Q: The target is a DUF1840 domain-containing protein from Betaproteobacteria.

Target sequence: MLVKFTSSTSGQIMMFAPVARQLLEIVGKDCNARGVITTEQLPDAIHRLREASADAKNPDHAEAVSPDENEDAKESVHVGLGQRAYPLIELLEWTRKEDGYVLWEASGDF

Starting nanobody, numbered sequentially: DVQLVESGGGLVQPGGSLRLSCAASESDFSTYFMAWYRQGPGEQRELVAVIDPKGKTNYADSVKGRFTISRDNAKNMVYLLMSNLRPEDTAVYYCNRHDDGPWGQGTQVTVSS

In silico complex, binder last:
């Protein structure tokens, strides 16, 4: 299942539902088939996503010191929370600069 | 059960116009993002137009310049003015909040000669 995020002022991005669920839960949203991150909610949403991404990238704080992760570092970096969140964070930041909002749509709740 | 009543659909020739109406029974109607969606035969429901509480609109590329969404917060109404209709606009049209809520029955629009 794909979830489409559409900015009212910028572009759109798509991601798989498991990734979208993880990010929207961080933002504090229910994963209904339709939703909005309003203009007023953008600053807090960006902050929450950046905090969660920073925690995942900091091995000392997130207990990410795992010998097995470093042996497949390229794969670990590609599946890390920071890498998954980055496209949404960028969309939200560009939208915030224009006082816009971001919609999402999926074929069902996820 | 049904909180949304769509109306105004019908059979119309290509190039014609229709105005769809949506009556909502939400006490906080003026605070919601409202939208029109459509579902063609064998297709998934797709977003057509959105209007925020302040009247800012967003449209699907396929209808931009032809459709106009509007709202009347005093009457709890949402409208979709459809102009220059094409056969590919044939669908059941639904109104809803763009965050949650049950679907109404919709209103059928058929564009055919």
């Amino acid at each position: 299942m794909l979830v489409k995020f559409t900015s009212s002022t910028s572009g759109q991005i798509m991601m798989f539902a498991p990734v979208a669920r993880q990010l929207l839960e961080i933002v504090g949203k229910d994963c209904n088939a339709r939703g909005v991150i309003t203009t007023e909610q953008l600053p807090d949403a960006i902050h929450r996503l950046r905090e969660a991404s920073a925690d995942a990238k900091n091995p000392d704080h997130a207990e990410a010191v795992s010998p097995d992760e470093n042996e497949d570092a390229k794969e670990s970096v590609h599946v890390g929370l920071g890498q998954r969140a980055y496209p949404l964070i960028e969309l939200l930041e560009w939208t915030r600069k224009e006082d816009g909002y971001v919609l999402w749509e999926a074929s069902g709740d996820f | 059960d049904v909180q949304l009543v769509e109306s105004g659909g019908g059979l119309v020739q290509p190039g014609g116009s229709l105005r769809l109406s949506c009556a909502a029974s939400e006490s906080d109607f003026s605070t919601y993002f409202m939208a029109w969606y459509r579902q063609g035969p064998g297709e998934q429901r797709e977003l057509v137009a959105v209007i925020d509480p302040k009247g800012k609109t967003n449209y699907a590329d396929s209808v931009k310049g032809r459709f106009t969404i509007s709202r009347d917060n005093a009457k709890n109404m949402v409208y979709l003015l459809m102009s220059n209709l094409r056969p590919e606009d044939t669908a059941v049209y639904y109104c809803n909040r763009h965050d949650d809520g049950p679907w109404g029955q919709g209103t059928q629009v058929t564009v055919s000669s």

A: Every structure and outcome here is a computed prediction, with no laboratory measurement behind it.

Q: The first design is p.Arg97Ala in CDR3, where the binder's Arg97 makes a backbone hydrogen bond to target Arg34. What happens?

A: It is a large predicted loss, with no reliable binding pose. Alanine keeps the same backbone atoms, so the arginine side chain may matter indirectly, perhaps by supporting the loop.

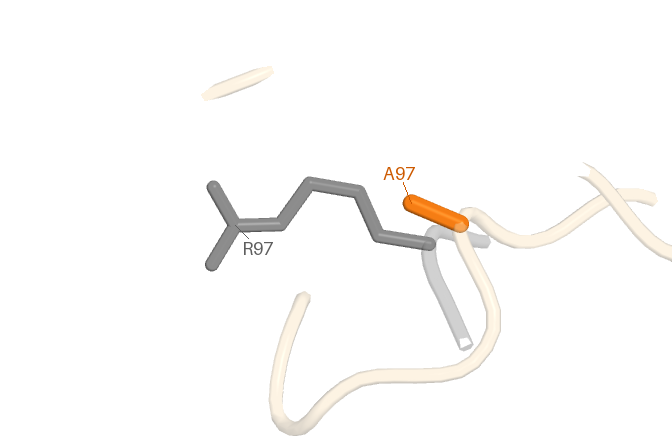
The p.Arg97Ala change, with no target residue near enough to draw; close-ups show old side chains in gray, new ones in orange and target residues in blue. Dashes in these pictures mark polar contacts in a single prediction; the discussion ignores those that don't recur across predictions.

Q: What about p.Asn58Asp/p.His98Tyr? Asn58 in CDR2 grazes target Ser7, Ser8 and Tyr101. His98 in CDR3 packs against target Arg34, Gly35, Leu103 and Glu105, and hydrogen-bonds to the backbone of Gly35 and Trp104.

A: The pair brings a large predicted loss and cannot be placed with confidence. Tyrosine probably cannot reproduce histidine's hydrogen bonds, though the added charge at 58 could also contribute.

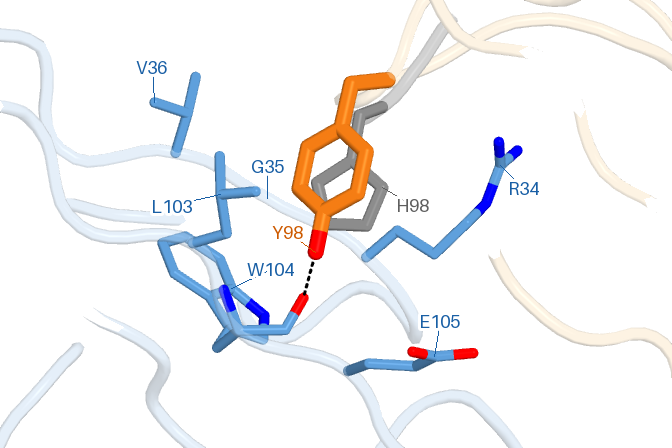
The p.His98Tyr change beside target Arg34, Gly35, Leu103, Trp104 and Glu105.

Q: Asp52 in CDR2 rests against target Tyr101. How does p.Asp52Ser fare?

A: This is a predicted gain, and it becomes the template, the best design so far, on which further changes are made. Serine still packs against Tyr101. A small neutral group is probably easier to bury beside that ring than a carboxylate, which prefers water.

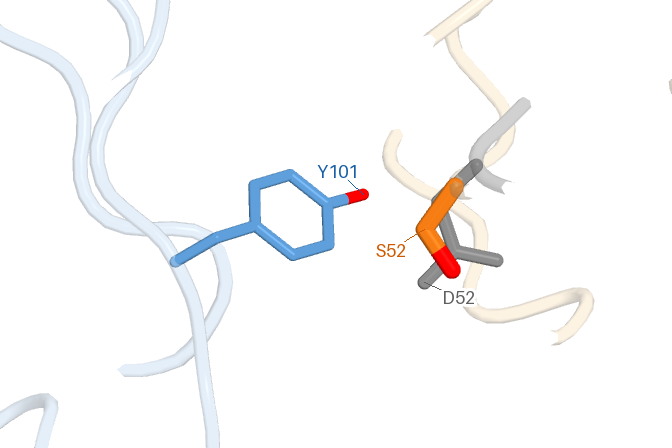
The p.Asp52Ser change beside target Tyr101.

Q: In this template, His98 keeps its packing and its hydrogen bond to the target's Trp104 backbone. What does p.His98Ile do?

A: A large loss is predicted. Isoleucine packs against target Val36 and Leu103 but gives up the other contacts. Its side chain cannot hydrogen-bond, which suggests that hydrophobic packing alone is not enough here.

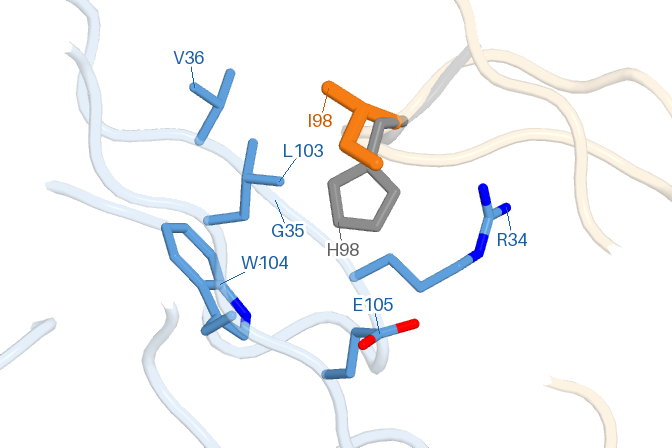
The p.His98Ile change beside target Arg34, Val36, Leu103 and Trp104.

Q: Consider p.Thr57Ile/p.Asp99Leu. Binder Thr57 just brushes target Tyr101, and binder Asp99 has a backbone hydrogen bond to target Arg34.

A: Together they give a large predicted loss and no dependable pose. Both swap a polar side chain for a greasy one, possibly unsettling the loops, but their effects cannot be separated.

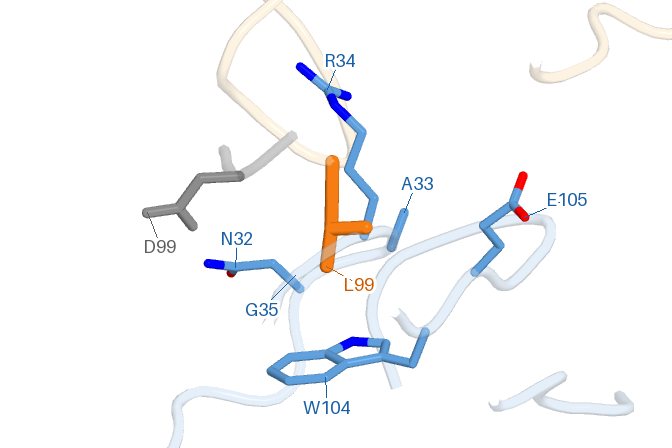
The p.Asp99Leu change, laid onto the template's pose, near target Arg34, Gly35 and Glu105.

Q: Asn96 in CDR3 makes only slight contact with target Arg34. What follows from p.Asn96Val?

A: The prediction is a large loss. Valine is just as peripheral, but the pose shifts: binder Tyr37 loses its hydrogen bond to Arg34, and binder Val50 leaves target Tyr101. Asparagine may help position its neighbours.

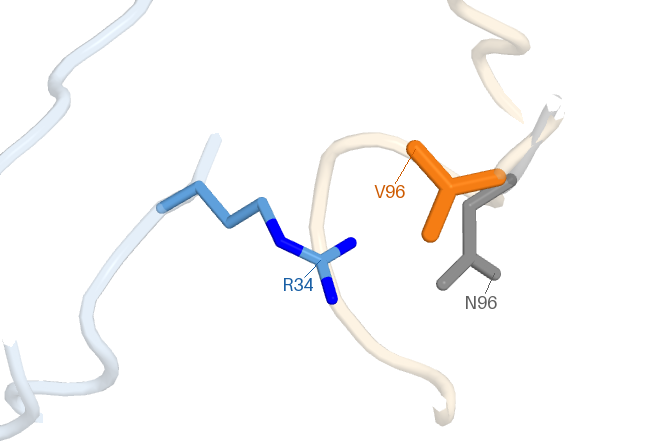
The p.Asn96Val change beside target Arg34.

Q: Phe33 in CDR1 sits against target Val36, Thr38 and Tyr101. And p.Phe33Trp?

A: That yields a large predicted loss, with no trustworthy pose. The patch may fit phenylalanine closely and accept a different ring shape poorly.

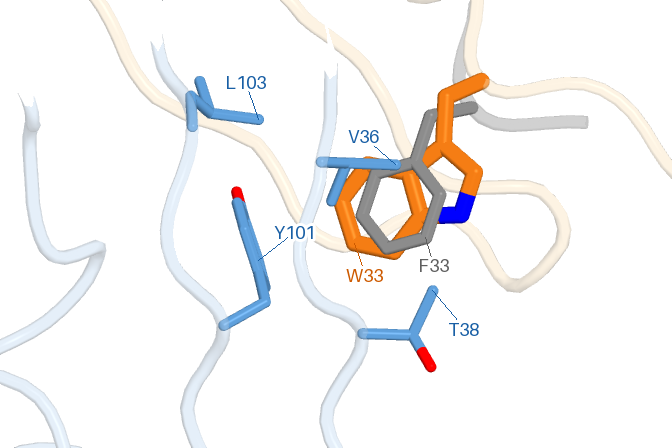
The p.Phe33Trp change beside target Val36, Thr38, Tyr101 and Leu103.

Q: Take p.Asp99Arg/p.Asp100Arg in CDR3. Asp99 bonds through its backbone to target Arg34, while Asp100 packs against target Asn32.

A: The result is a large predicted loss, and the pose is uncertain. Long, positive side chains could crowd or repel Arg34, although neither change is tested alone.

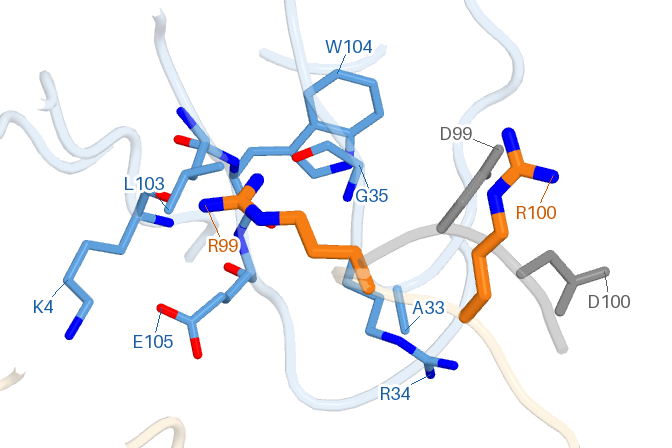
The p.Asp99Arg/p.Asp100Arg changes, laid onto the template's pose, near target Lys4, Arg34 and Glu105.

Q: What if p.Asp100Leu alone replaces that residue against target Asn32?

A: It too is a large predicted loss without a convincing pose. A bulky hydrophobic group probably suits neither this bend in the loop nor its polar surroundings.

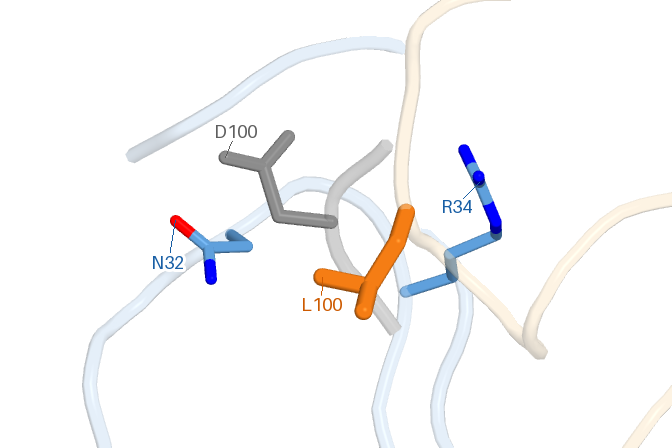
The p.Asp100Leu change, laid onto the template's pose, near target Asn32 and Arg34.

Q: How about p.Arg97Glu, at the residue whose backbone bonds to target Arg34?

A: Reversing the charge causes a large predicted loss. Glutamate only skims Arg34, the hydrogen bond is gone, and binder Asp100 ends up near the like-charged target Asp109. This fits the idea that arginine helps organize CDR3.

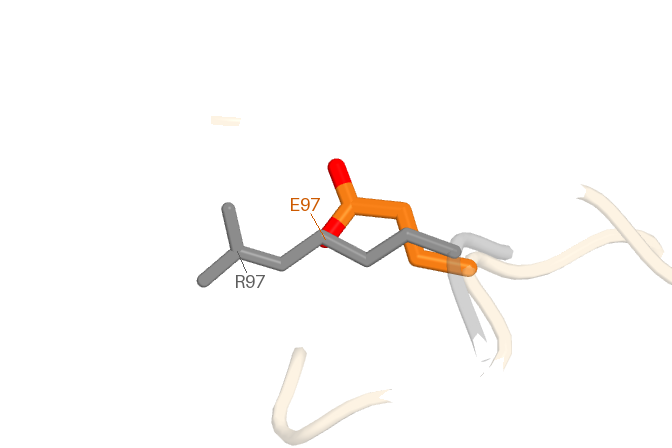
The p.Arg97Glu change, with no target residue near enough to draw.

Q: Asn58 now packs against target Ser8 and has a backbone hydrogen bond to target Tyr101. What comes of p.Asn58Tyr?

A: A gain is predicted, and this is the new template. Tyrosine keeps both contacts and adds packing against target Thr6, Tyr101 and Leu103, while binder His98 picks up target Val36. The broad ring probably covers strand surface that asparagine leaves exposed.

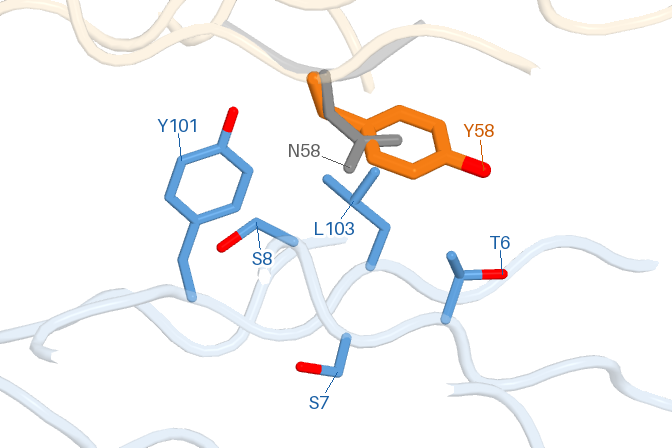
The p.Asn58Tyr change beside target Thr6, Ser8, Tyr101 and Leu103.

Q: Arg97 still has its backbone bond to target Arg34. How does p.Arg97Gln compare?

A: It shows a large predicted loss and finds no reliable pose. Being long and polar is apparently insufficient, though the contacts do not reveal what arginine supplies.

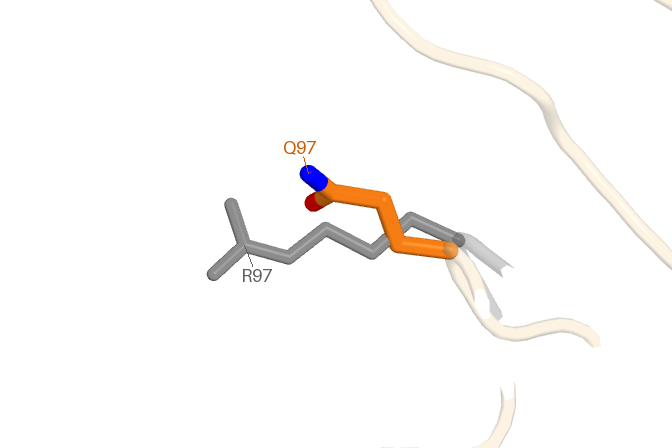
The p.Arg97Gln change, laid onto the template's pose, with no target residue near enough to draw.

Q: Now p.Thr57Pro/p.Asp100Gly. Thr57 lightly touches target Tyr101, and Asp100 lies against target Asn32.

A: The combination earns a predicted gain and becomes the template. Pro57 remains marginal, while Gly100 makes a backbone hydrogen bond to target Arg34. Binder Lys56 gains packing against Tyr101, and binder His98 gains a backbone-to-backbone bond with target Gly35. Glycine may let CDR3 bend closer and proline may steady CDR2, but neither can be credited alone.

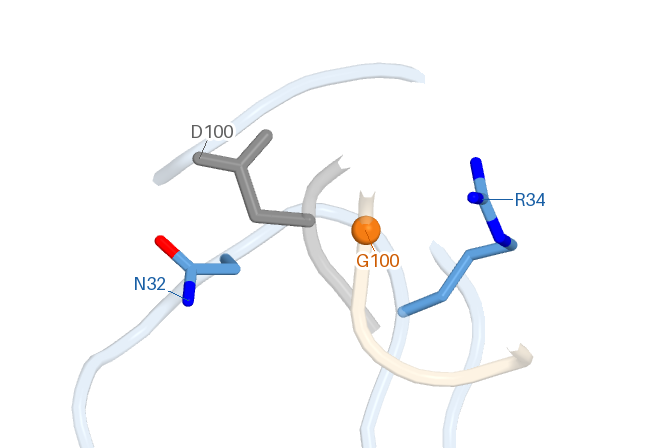
The p.Asp100Gly change beside target Asn32 and Arg34.

Q: What of p.Phe33Leu/p.Asp99Gly? Phe33 packs against target Val36, Thr38 and Tyr101, and binder Asp99 now only grazes target Arg34 and Gly35.

A: They produce a large predicted loss, leaving the pose unresolved. Leucine may match the patch less well than phenylalanine, or another glycine may loosen CDR3 too much.

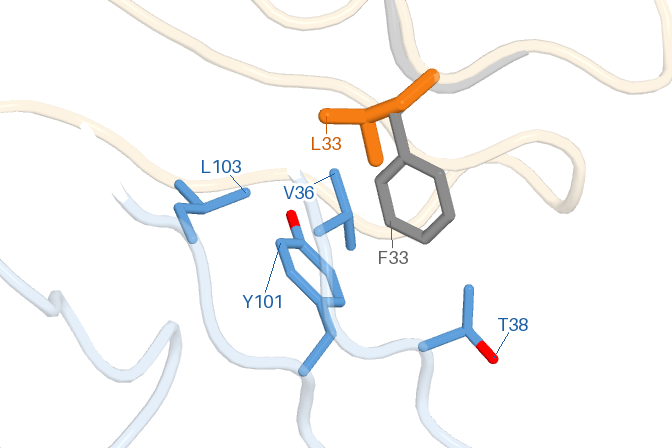
The p.Phe33Leu change, laid onto the template's pose, near target Val36, Thr38, Tyr101 and Leu103.

Q: Tyr58 covers target Thr6, Ser8, Tyr101 and Leu103, and bonds through its backbone to Tyr101. What does reverting it with p.Tyr58Asn do?

A: The reversion is a predicted loss, milder than the earlier ones. Asparagine packs only against Ser8 and Tyr101, the backbone bond disappears, and binder Lys56 no longer packs against Tyr101. This supports a role for the ring's wider reach.

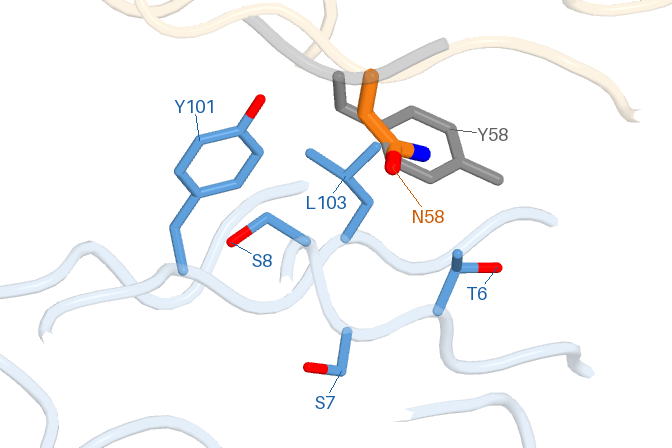
The p.Tyr58Asn change beside target Thr6, Ser8, Tyr101 and Leu103.

Q: In p.Asn96Asp/p.Gly100Tyr, both old residues meet target Arg34, Asn96 faintly and Gly100 through a backbone hydrogen bond. What is the outcome?

A: A large predicted loss results. Asp96 forms a salt bridge with Arg34, binder Gly101 bonds to it through the backbone, and binder His98 adds a hydrogen bond to the target's Gly35 backbone. However, Tyr100 only brushes Arg34, binder Tyr37 and Arg97 lose their bonds to it, and His98 leaves target Val36. The new links apparently cannot make up for the disrupted network, whichever change is responsible.

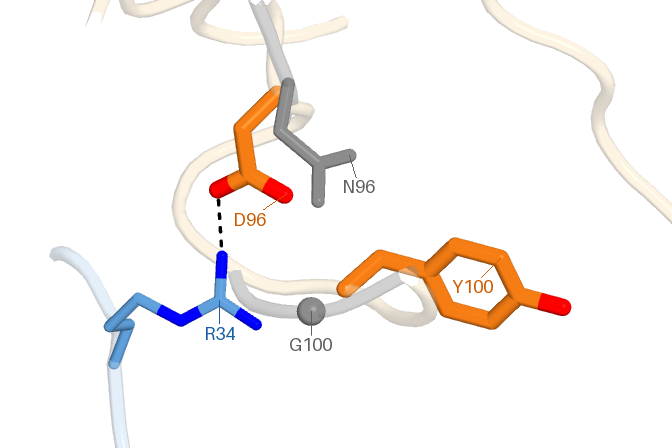
The p.Asn96Asp/p.Gly100Tyr changes beside target Arg34.

Q: And p.Asn96Trp/p.Arg97Tyr, replacing Asn96's faint contact and Arg97's backbone bond with target Arg34?

A: These aromatics bring a large predicted loss. Trp96 packs against Arg34, but Tyr97 has no stable target contact. Binder Tyr37 loses its bond to Arg34, binder Leu47 leaves target Glu105, and binder Tyr58 leaves target Leu103. Together, the changes probably disturb how the whole binding face sits.

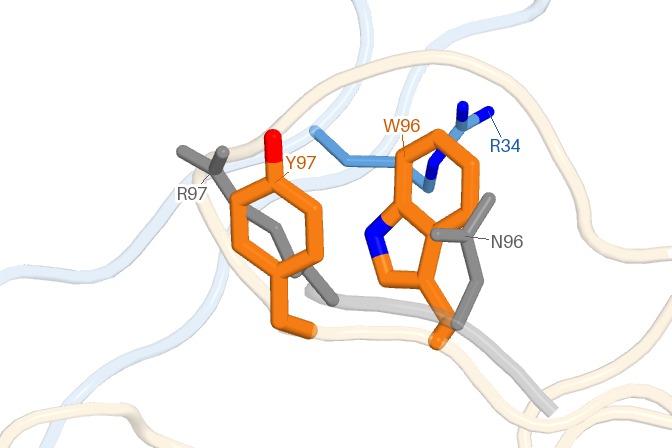
The p.Asn96Trp/p.Arg97Tyr changes beside target Arg34.

Q: His98 packs against target Arg34, Gly35, Val36, Leu103 and Glu105, with hydrogen bonds to the Gly35 and Trp104 backbones. How does p.His98Asn do?

A: The outcome is a large predicted loss, with no confident placement. Asparagine can hydrogen-bond but lacks the ring. Taken with isoleucine, this suggests the site needs both histidine's shape and its polarity.

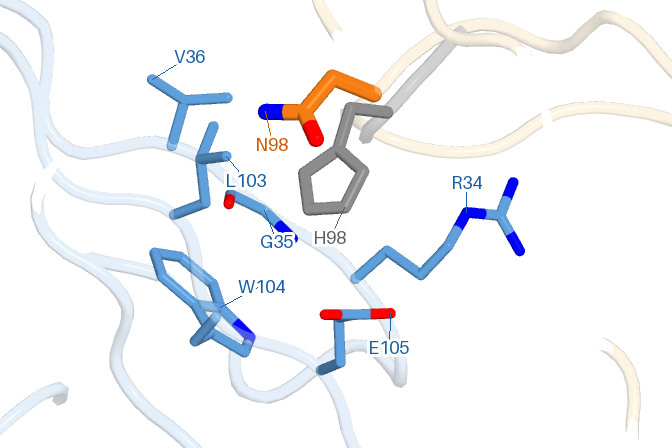
The p.His98Asn change, laid onto the template's pose, near target Gly35, Val36, Leu103 and Trp104.

Q: Which design is best overall?

A: It carries p.Asp52Ser/p.Thr57Pro/p.Asn58Tyr/p.Asp100Gly, a large predicted gain over the start, with a confidently modelled interface.

Final sequence: DVQLVESGGGLVQPGGSLRLSCAASESDFSTYFMAWYRQGPGEQRELVAVISPKGKPYYADSVKGRFTISRDNAKNMVYLLMSNLRPEDTAVYYCNRHDGGPWGQGTQVTVSS

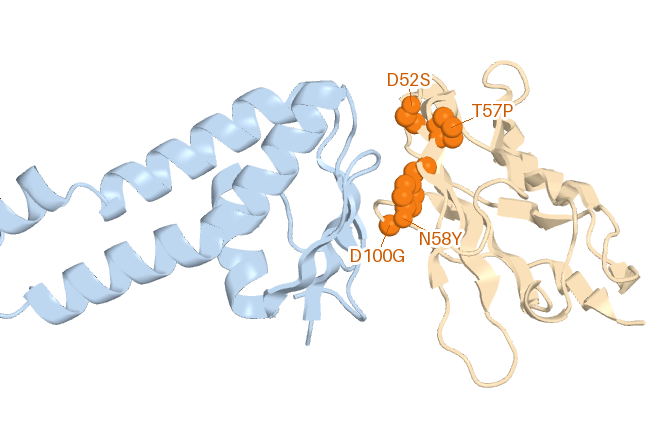
The final complex, with the target pale blue, the binder pale orange and side chains that differ from the start as orange spheres.

Q: What does this target want from a binder?

A: The predictions favor histidine at binder position 98, packing and hydrogen-bonding between the target strands that carry Gly35 and Trp104. Target Arg34 is held by framework Tyr37 and Trp103 and by the backbones of binder Arg97 and Gly100, while framework Leu47 meets target Glu105.

Around target Tyr101, they favor binder Phe33, Val50, a small neutral residue at 52 and a tyrosine at 58 that reaches target Thr6 and Leu103. Binder Lys54 and Lys56 form salt bridges with target Glu40 and Asp99, respectively, though neither lysine is varied. Pro57 and Gly100 are supported only as a pair.

The predictions argue against replacing binder Phe33, Asn96, Arg97 or His98, and against bulky side chains at 100. Binder Asp99 also seems worth keeping, although it is only changed alongside other residues. A new contact with target Arg34 appears to be of little use if it displaces the hydrogen bonds already there.